# Fitting a nanobody to a Streptomyces tail assembly chaperone

A methionine, long, flexible and nonpolar, sits on a helix of the target, a tail assembly chaperone from Streptomyces. Around it lies a largely helical site with leucines, aromatic rings and scattered polar side chains. The binder is a 112-residue nanobody.

Target sequence: MASYSLDDIRAAAERKYGSTDIEVGGEAVRLLNPLRLPKARRDALLTLQEQMGKEDSDQAELLSEAIRTVAQSEKAAAKLLDEVDGDLAILAEIFGHYGESTQAGEASASQG

Starting binder: EVQLVESGGGLVQAGGSLRLSCVASGITSSILAMAWYRQPPGNERDWVATIIKNDTFYADSVKGRFTVSRDNAKNTLYLQMNSLEPEDTATYYCWDILLEIWGQGTLVTVSS

Computed backbone of the complex, before any changes:
Amino acid sequence: MASYSLDDIRAAAERKYGSTDIEVGGEAVRLLNPLRLPKARRDALLTLQEQMGKEDSDQAELLSEAIRTVAQSEKAAAKLLDEVDGDLAILAEIFGHYGESTQAGEASASQG
Amino acid sequence: EVQLVESGGGLVQAGGSLRLSCVASGITSSILAMAWYRQPPGNERDWVATIIKNDTFYADSVKGRFTVSRDNAKNTLYLQMNSLEPEDTATYYCWDILLEIWGQGTLVTVSS
């Protein structure tokens, strides 16, 4: 008969839906897997996506806000974004690697 | 509800070309921040290219050979793949960066 501890369930979630870590100044800045985000943060991403579609949108600013939305903390996000300094190419690379890390979390959508 | 559907994959000889399509449905203005990934057999998904509004960014392994583009009237993202090599063999996926949704993938096989 199977019985699962909450700690074992948390460890499985961390293994399958882990974060994307970016080293800044010797410390890791953690970008959380979308499945680990509270609903309020996921809703914020939807708002940013709608804003991206507007003609006058600032893409680097919106992607920087997306980093703030998925980062483990505001302090971590600020540390990373200070180094990024609005560079769209660097943001594209960060999200490129972020997408690689989230692939494990899409099993329910793509494997049905 | 939003869906991404890739197409255009197939078997091609080394040195050949293919154009992949990713059609977004249920989106009114949101294909501005999109990316292509690929998953070689038995491996993890790797970032290939990103388009943010009018700017494009590429992984080193495909730069100069692949071109990403977008047709907003059709809500379609394209990946033009030239000078294909056997190591380009993979299932190719499109991804909406801010919505964080994936397509089902389209298989590209490059024979020597």

All structures and binding effects here come from computation, and none has been measured. Residues are numbered sequentially along each chain, not by an antibody scheme. Each design makes swaps in the template, meaning the best binder so far, and is compared with it.

## 1. F57E

The binder's F57, in CDR2, rests on target L88, A89 and A92. With glutamate in its place, the binder is predicted to bind far worse, and no reliable pose emerges. This nonpolar patch probably offers a charged group nothing in return for shedding its water.

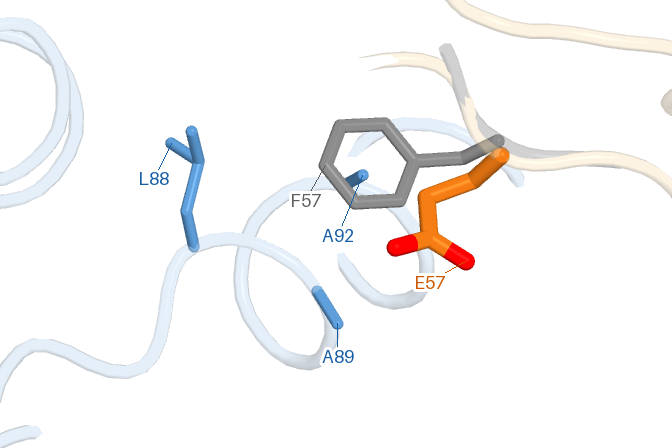
F57E overlaid on the template's pose near target L88, A89 and A92, with the old side chain gray, the new one orange and target residues blue. Each close-up shows one of several predicted models, with close polar atoms joined by dashes; a bond that most other predictions lack is treated as absent in the text.

## 2. L99Y and E100D

In CDR3, binder L99 touches target Q49, and binder E100 lies against target P34 and Y98. The double swap is a far weaker predicted hit than the template, with no dependable placement. Tyrosine adds bulk and aspartate shortens reach while keeping the charge; either could be responsible.

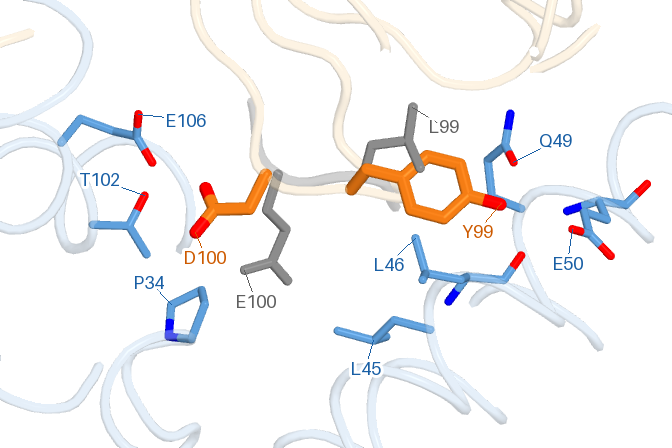
L99Y and E100D overlaid on the template's pose near target P34, L45, L46 and Q49.

## 3. E100V

Here binder E100 alone, beside target P34 and Y98, becomes valine. The prediction is a worse binder. Valine keeps P34 but loses Y98, although binder K53 picks up target M52. Removing the charge is not enough, perhaps because valine is too short.

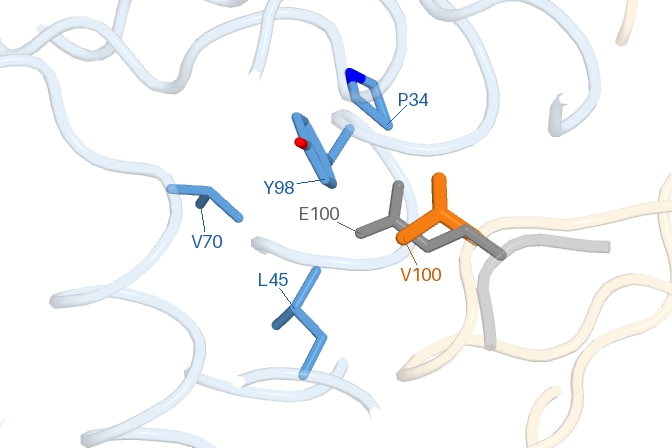
E100V with target P34, L45, V70 and Y98.

## 4. Y58Q and I97V

Binder Y58, in CDR2, only grazes target E93, while I97, in CDR3, leans on target F95. Introducing both swaps lowers the predicted affinity. Q58 makes no lasting contact, V97 still meets F95, and binder I52 gains target A92. The smaller valine may fit less snugly, but the two effects cannot be separated.

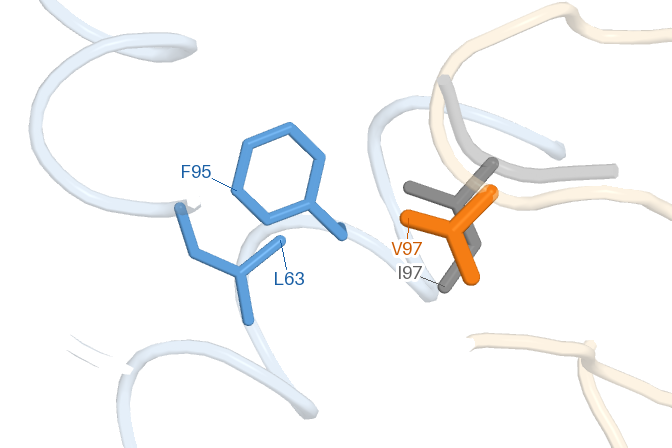
I97V with target L63 and F95.

## 5. A33V and L98K

Binder A33, in CDR1, brushes target M52, and L98, in CDR3, nestles among target L48, Q49 and M52. The pair is a large predicted loss for binding and leaves the pose uncertain. Lysine would bring charge into mostly nonpolar surroundings, though crowding by valine could also contribute.

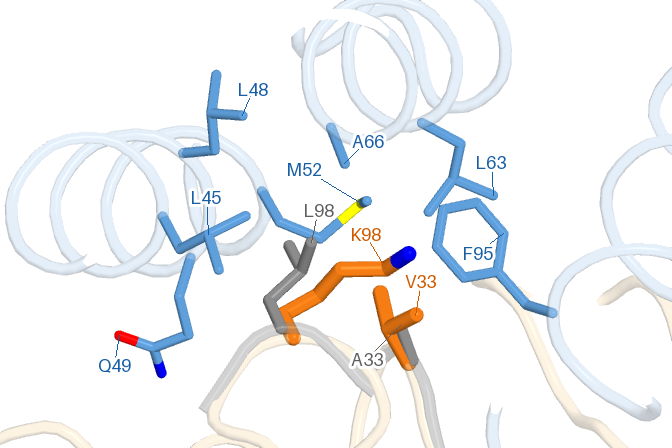
L98K and A33V overlaid on the template's pose near target L48, Q49, M52 and F95.

## 6. S29Y and L98I

Binder S29, in CDR1, has no stable contact, whereas L98 meets target L48, Q49 and M52. With both swaps in place, the binder is expected to bind far worse and cannot be placed reliably. The large ring or the shifted branch point might disturb the loops.

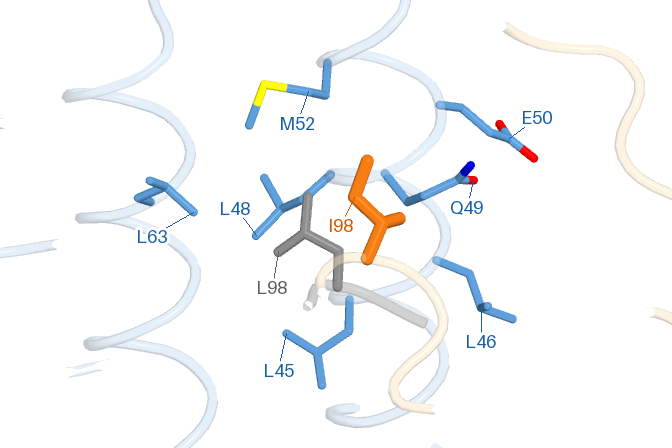
L98I overlaid on the template's pose near target L48, Q49 and M52.

## 7. L98I

The same swap against target L48, Q49 and M52 now comes alone. It is a weaker predicted hit than the template. Isoleucine keeps those neighbors and binder D96 gains a hydrogen bond to Q49, but binder W47 loses target E93. Branching nearer the backbone may fit less well. The milder loss suggests that S29Y added harm in design 6.

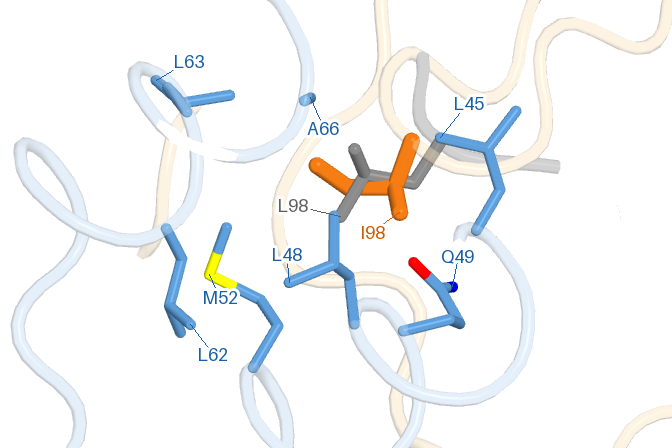
L98I with target L48, Q49, M52 and L63.

## 8. L98N

Asparagine replaces the binder leucine that touches target L48, Q49 and M52. The computed result is a far worse binder with no trustworthy pose. The two side chains are similar in shape, so the likely problem is burying a polar amide.

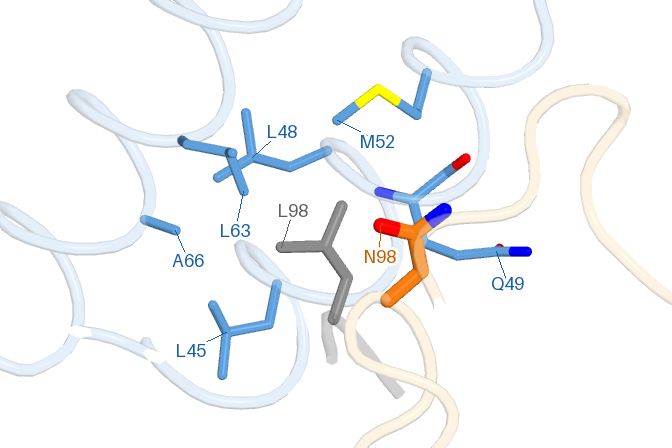
L98N overlaid on the template's pose near target L48, Q49 and M52.

## 9. L98F

Binder L98, still against target L48, Q49 and M52, becomes an aromatic residue. Introducing phenylalanine keeps the predicted affinity about the same. The ring reaches onward to target L63 and A66, and binder I52 and K53 gain target M52. There appears to be room for it, but more contact brings no clear benefit, and the starting binder remains the template.

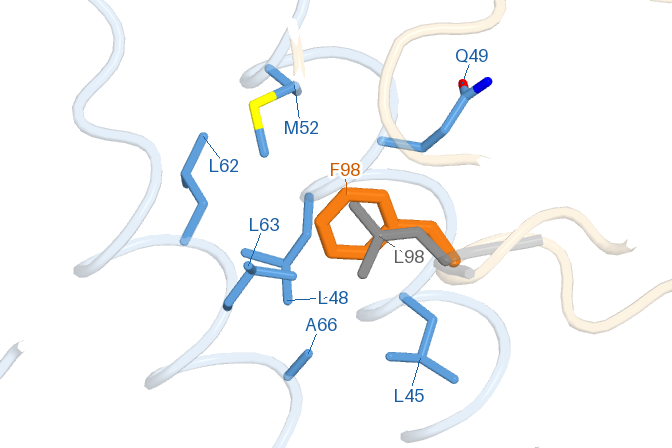
L98F with target L48, Q49, M52, L63 and A66.

## 10. I27H and E100F

Binder I27, in CDR1, skims target Q49, and binder E100 touches target P34 and Y98. Together the swaps are a predicted loss. H27 has no steady partner, while F100 adds target L45. Elsewhere, binder R45 forms a salt bridge with target E106, and binder I52 trades target L88 for M52. The ring may be too bulky, or histidine may be the cost.

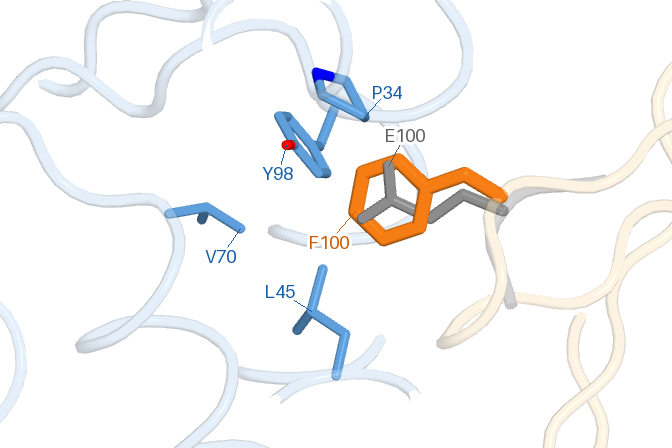
E100F with target P34, L45, V70 and Y98.

## 11. E100L

Leucine replaces binder E100 beside target P34 and Y98. With it in place, the binder is predicted to bind better, and this design becomes the template. L100 keeps both neighbors and adds target L45. Binder K53 gains a hydrogen bond to the backbone of target M52, though binder W47 and L98 lose target E93 and L48, respectively. Leucine seems to suit this nonpolar pocket, reaching farther than valine with less bulk than phenylalanine.

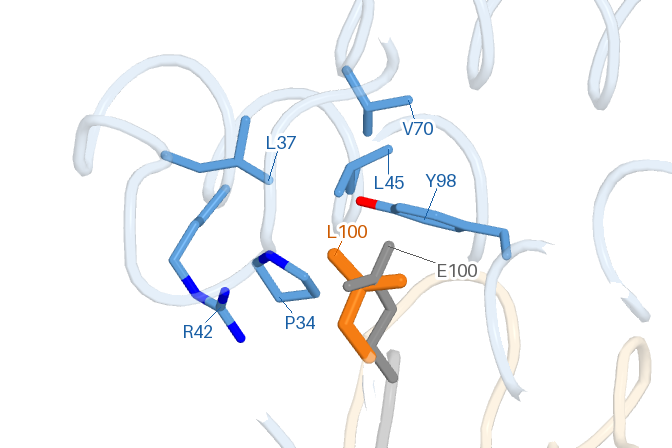
E100L with target P34, L37, L45, V70 and Y98.

## 12. L32N and I52F

Binder L32, in CDR1, touches target M52, and binder I52, in CDR2, spans target M52, Q59, L63 and L88. The double swap is a stronger predicted hit, and both changes enter the template. N32 stays on M52, while F52 lies against target L63, L88, L91 and A92. Binder T50 gains A92, and K53 loses its backbone hydrogen bond. A ring plausibly suits these leucines, but neither swap can claim the credit alone.

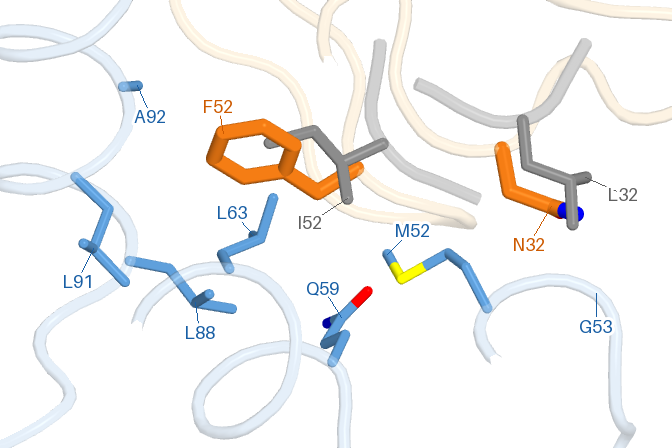
I52F and L32N with target M52, L63, L88, L91 and A92.

## 13. S30P

Binder S30, in CDR1, rests on target Q49 and hydrogen-bonds to it through the backbone. Proline gives no real change in predicted binding, so the template stands. P30 only grazes target Q49 and G53, which suggests that the lost bond contributes little.

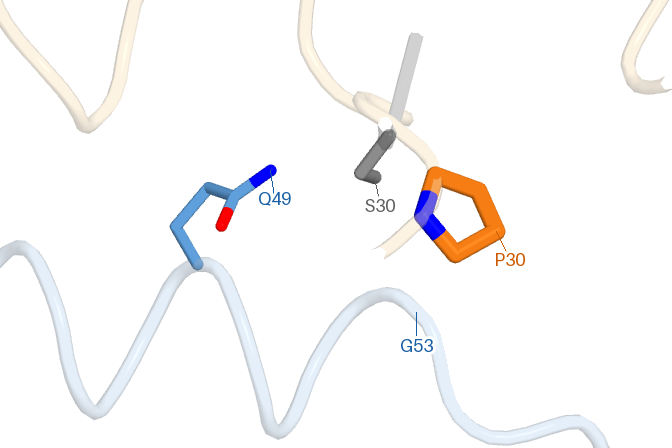
S30P with target Q49 and G53.

## 14. S30F and L99N

Binder S30 meets target Q49, and binder L99 covers target L46 and Q49. Introducing both swaps sharply lowers the predicted affinity and leaves no convincing pose. Asparagine would be a poor cover for L46, and phenylalanine may crowd the helix, but their shares are unknown.

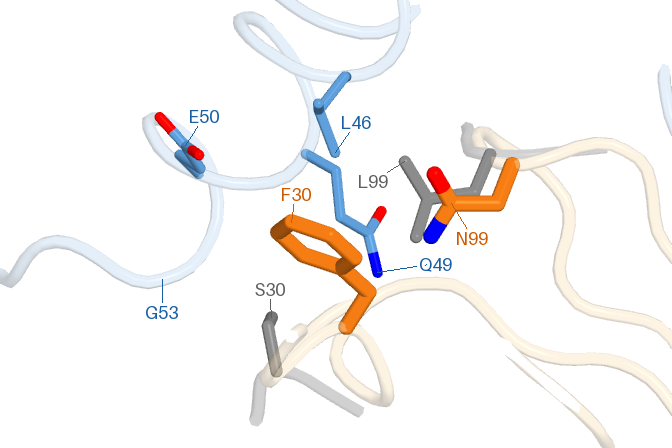
S30F and L99N with target L46, Q49, E50 and G53.

## 15. F52I and D55N

Binder F52 touches target L63, L88, L91 and A92, while D55, also in CDR2, rests on L88 and hydrogen-bonds to target Q59. The pair is roughly neutral for predicted binding and is not carried forward. I52 shifts to target M52, Q59 and L63, and N55 preserves the aspartate's contacts. Unless the swaps offset each other, neither the ring nor the charge is essential.

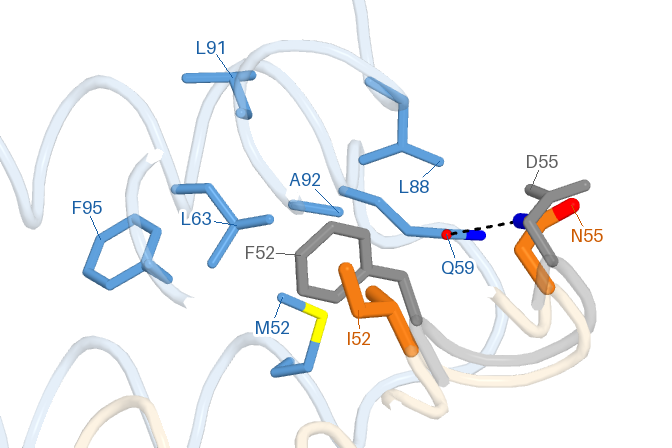
F52I and D55N with target M52, Q59, L63 and L88.

## 16. F57Y and L100I

Binder F57 lies on target L88, A89 and A92, and binder L100 on target P34, L45 and Y98. With both swaps in place, the binder is predicted to bind far worse. Each new residue keeps the same neighbors, although binder D55 loses L88 and W102 loses target E106. The contacts hardly explain so large a drop; an unsatisfied hydroxyl or awkward branching is possible.

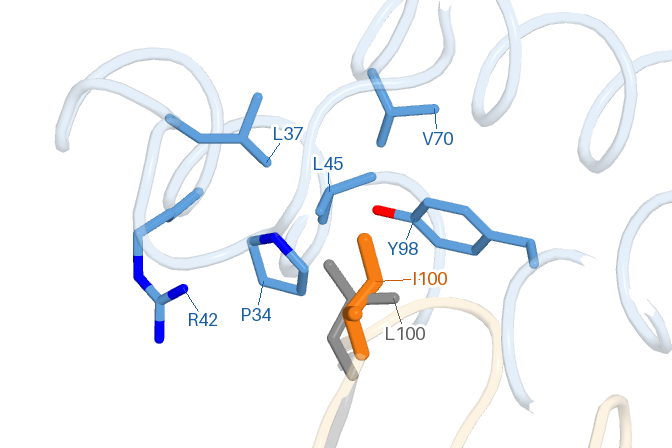
L100I with target P34, L45, V70 and Y98.

## 17. N32D and L98F

Binder N32 touches target M52, and binder L98 now meets only target Q49 and M52. This design is a stronger predicted hit and becomes the template. D32 stays on M52, while F98 adds target L48, L62, L63 and A66. Binder K53 regains its hydrogen bond to the M52 backbone. Since L98F was neutral in design 9, the gain may come from aspartate, from the combination, or from the ring fitting better in the altered template.

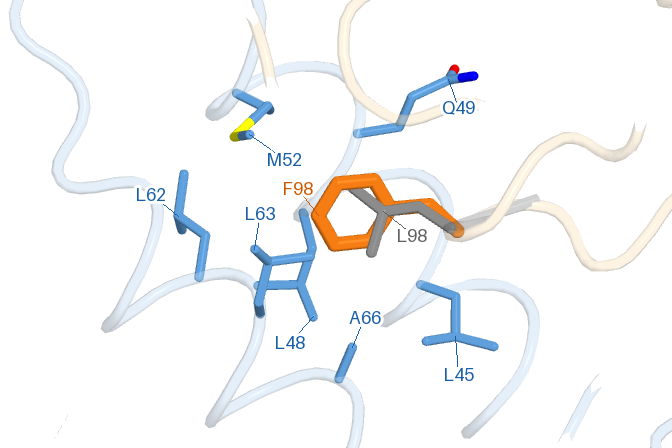
L98F with target L48, Q49, M52, L62, L63 and A66.

## 18. W95L and L100V

In CDR3, binder W95 covers target Y98 and G99, and L100 meets target P34, L45 and Y98. The computed result is a far worse binder whose pose is unresolved. Both swaps shrink side chains around Y98, probably leaving gaps, though neither is isolated here.

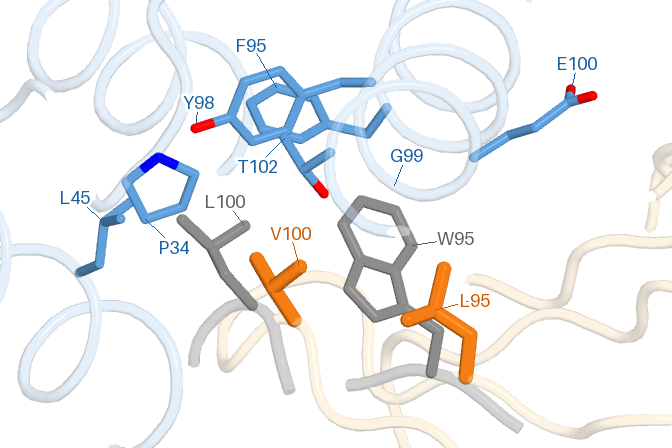
L100V and W95L with target P34, L45, Y98 and G99.

## 19. D96E

Binder D96, in CDR3, hydrogen-bonds to target Q49. Introducing the longer glutamate keeps the predicted affinity about level, and the template stands. E96 barely reaches Q49, but binder S29 and S30 now hydrogen-bond to it, which may compensate.

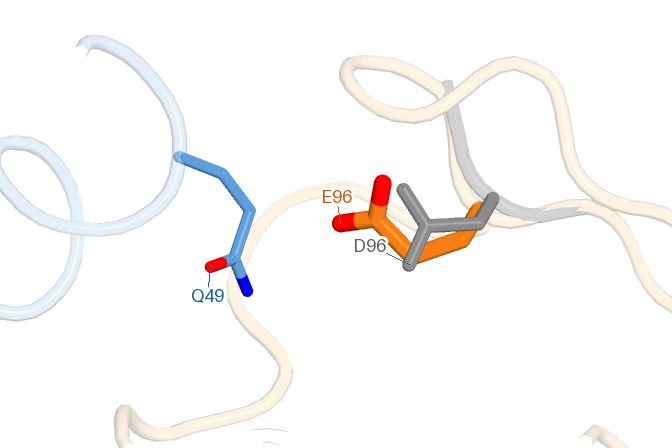
D96E with target Q49.

## What the target wants

The best binder is design 17, which carries L32D, I52F, L98F and E100L relative to the start. Its modelled interface is confident, and it is predicted to bind far better than the starting nanobody.

Final sequence: EVQLVESGGGLVQAGGSLRLSCVASGITSSIDAMAWYRQPPGNERDWVATIFKNDTFYADSVKGRFTVSRDNAKNTLYLQMNSLEPEDTATYYCWDIFLLIWGQGTLVTVSS

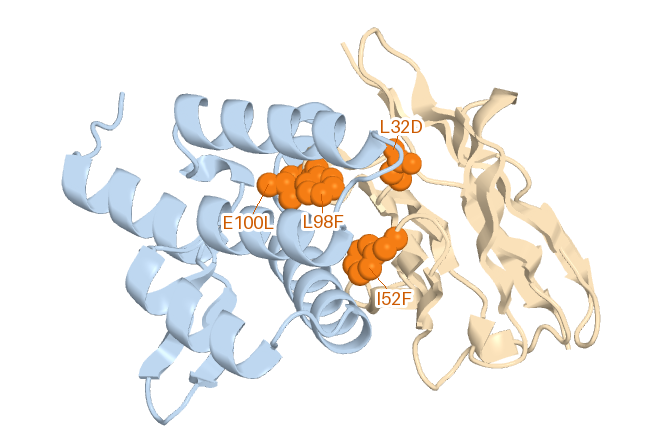
The final complex, with the target pale blue, the binder pale orange and side chains that differ from the start as orange spheres.

The predictions favor well-fitted nonpolar side chains in CDR3. The clearest preference is leucine at binder position 100, against target P34, L45 and Y98. Position 98 takes phenylalanine or leucine beside target M52, while W95, I97 and L99 cover the neighboring helical surface. In CDR2, they favor F57 on target L88, A89 and A92, with phenylalanine or isoleucine at 52. Framework Y37 and W47 hold the region around target G96 throughout the starting and final models, but their replacement is untested.

Polar positions appear more forgiving. Binder position 32 accepts asparagine or aspartate, and the hydrogen bonds from 30 and 96 to target Q49 seem dispensable individually.

The predictions argue against charged or polar groups at binder 57 and 98, and against side chains that branch close to the backbone at 98 and 100. Shrinking W95 or I97 and replacing L99 are also suspect, though those swaps come only in pairs. Extra contacts alone do not ensure better predicted binding; shape appears to matter as much as hydrophobicity.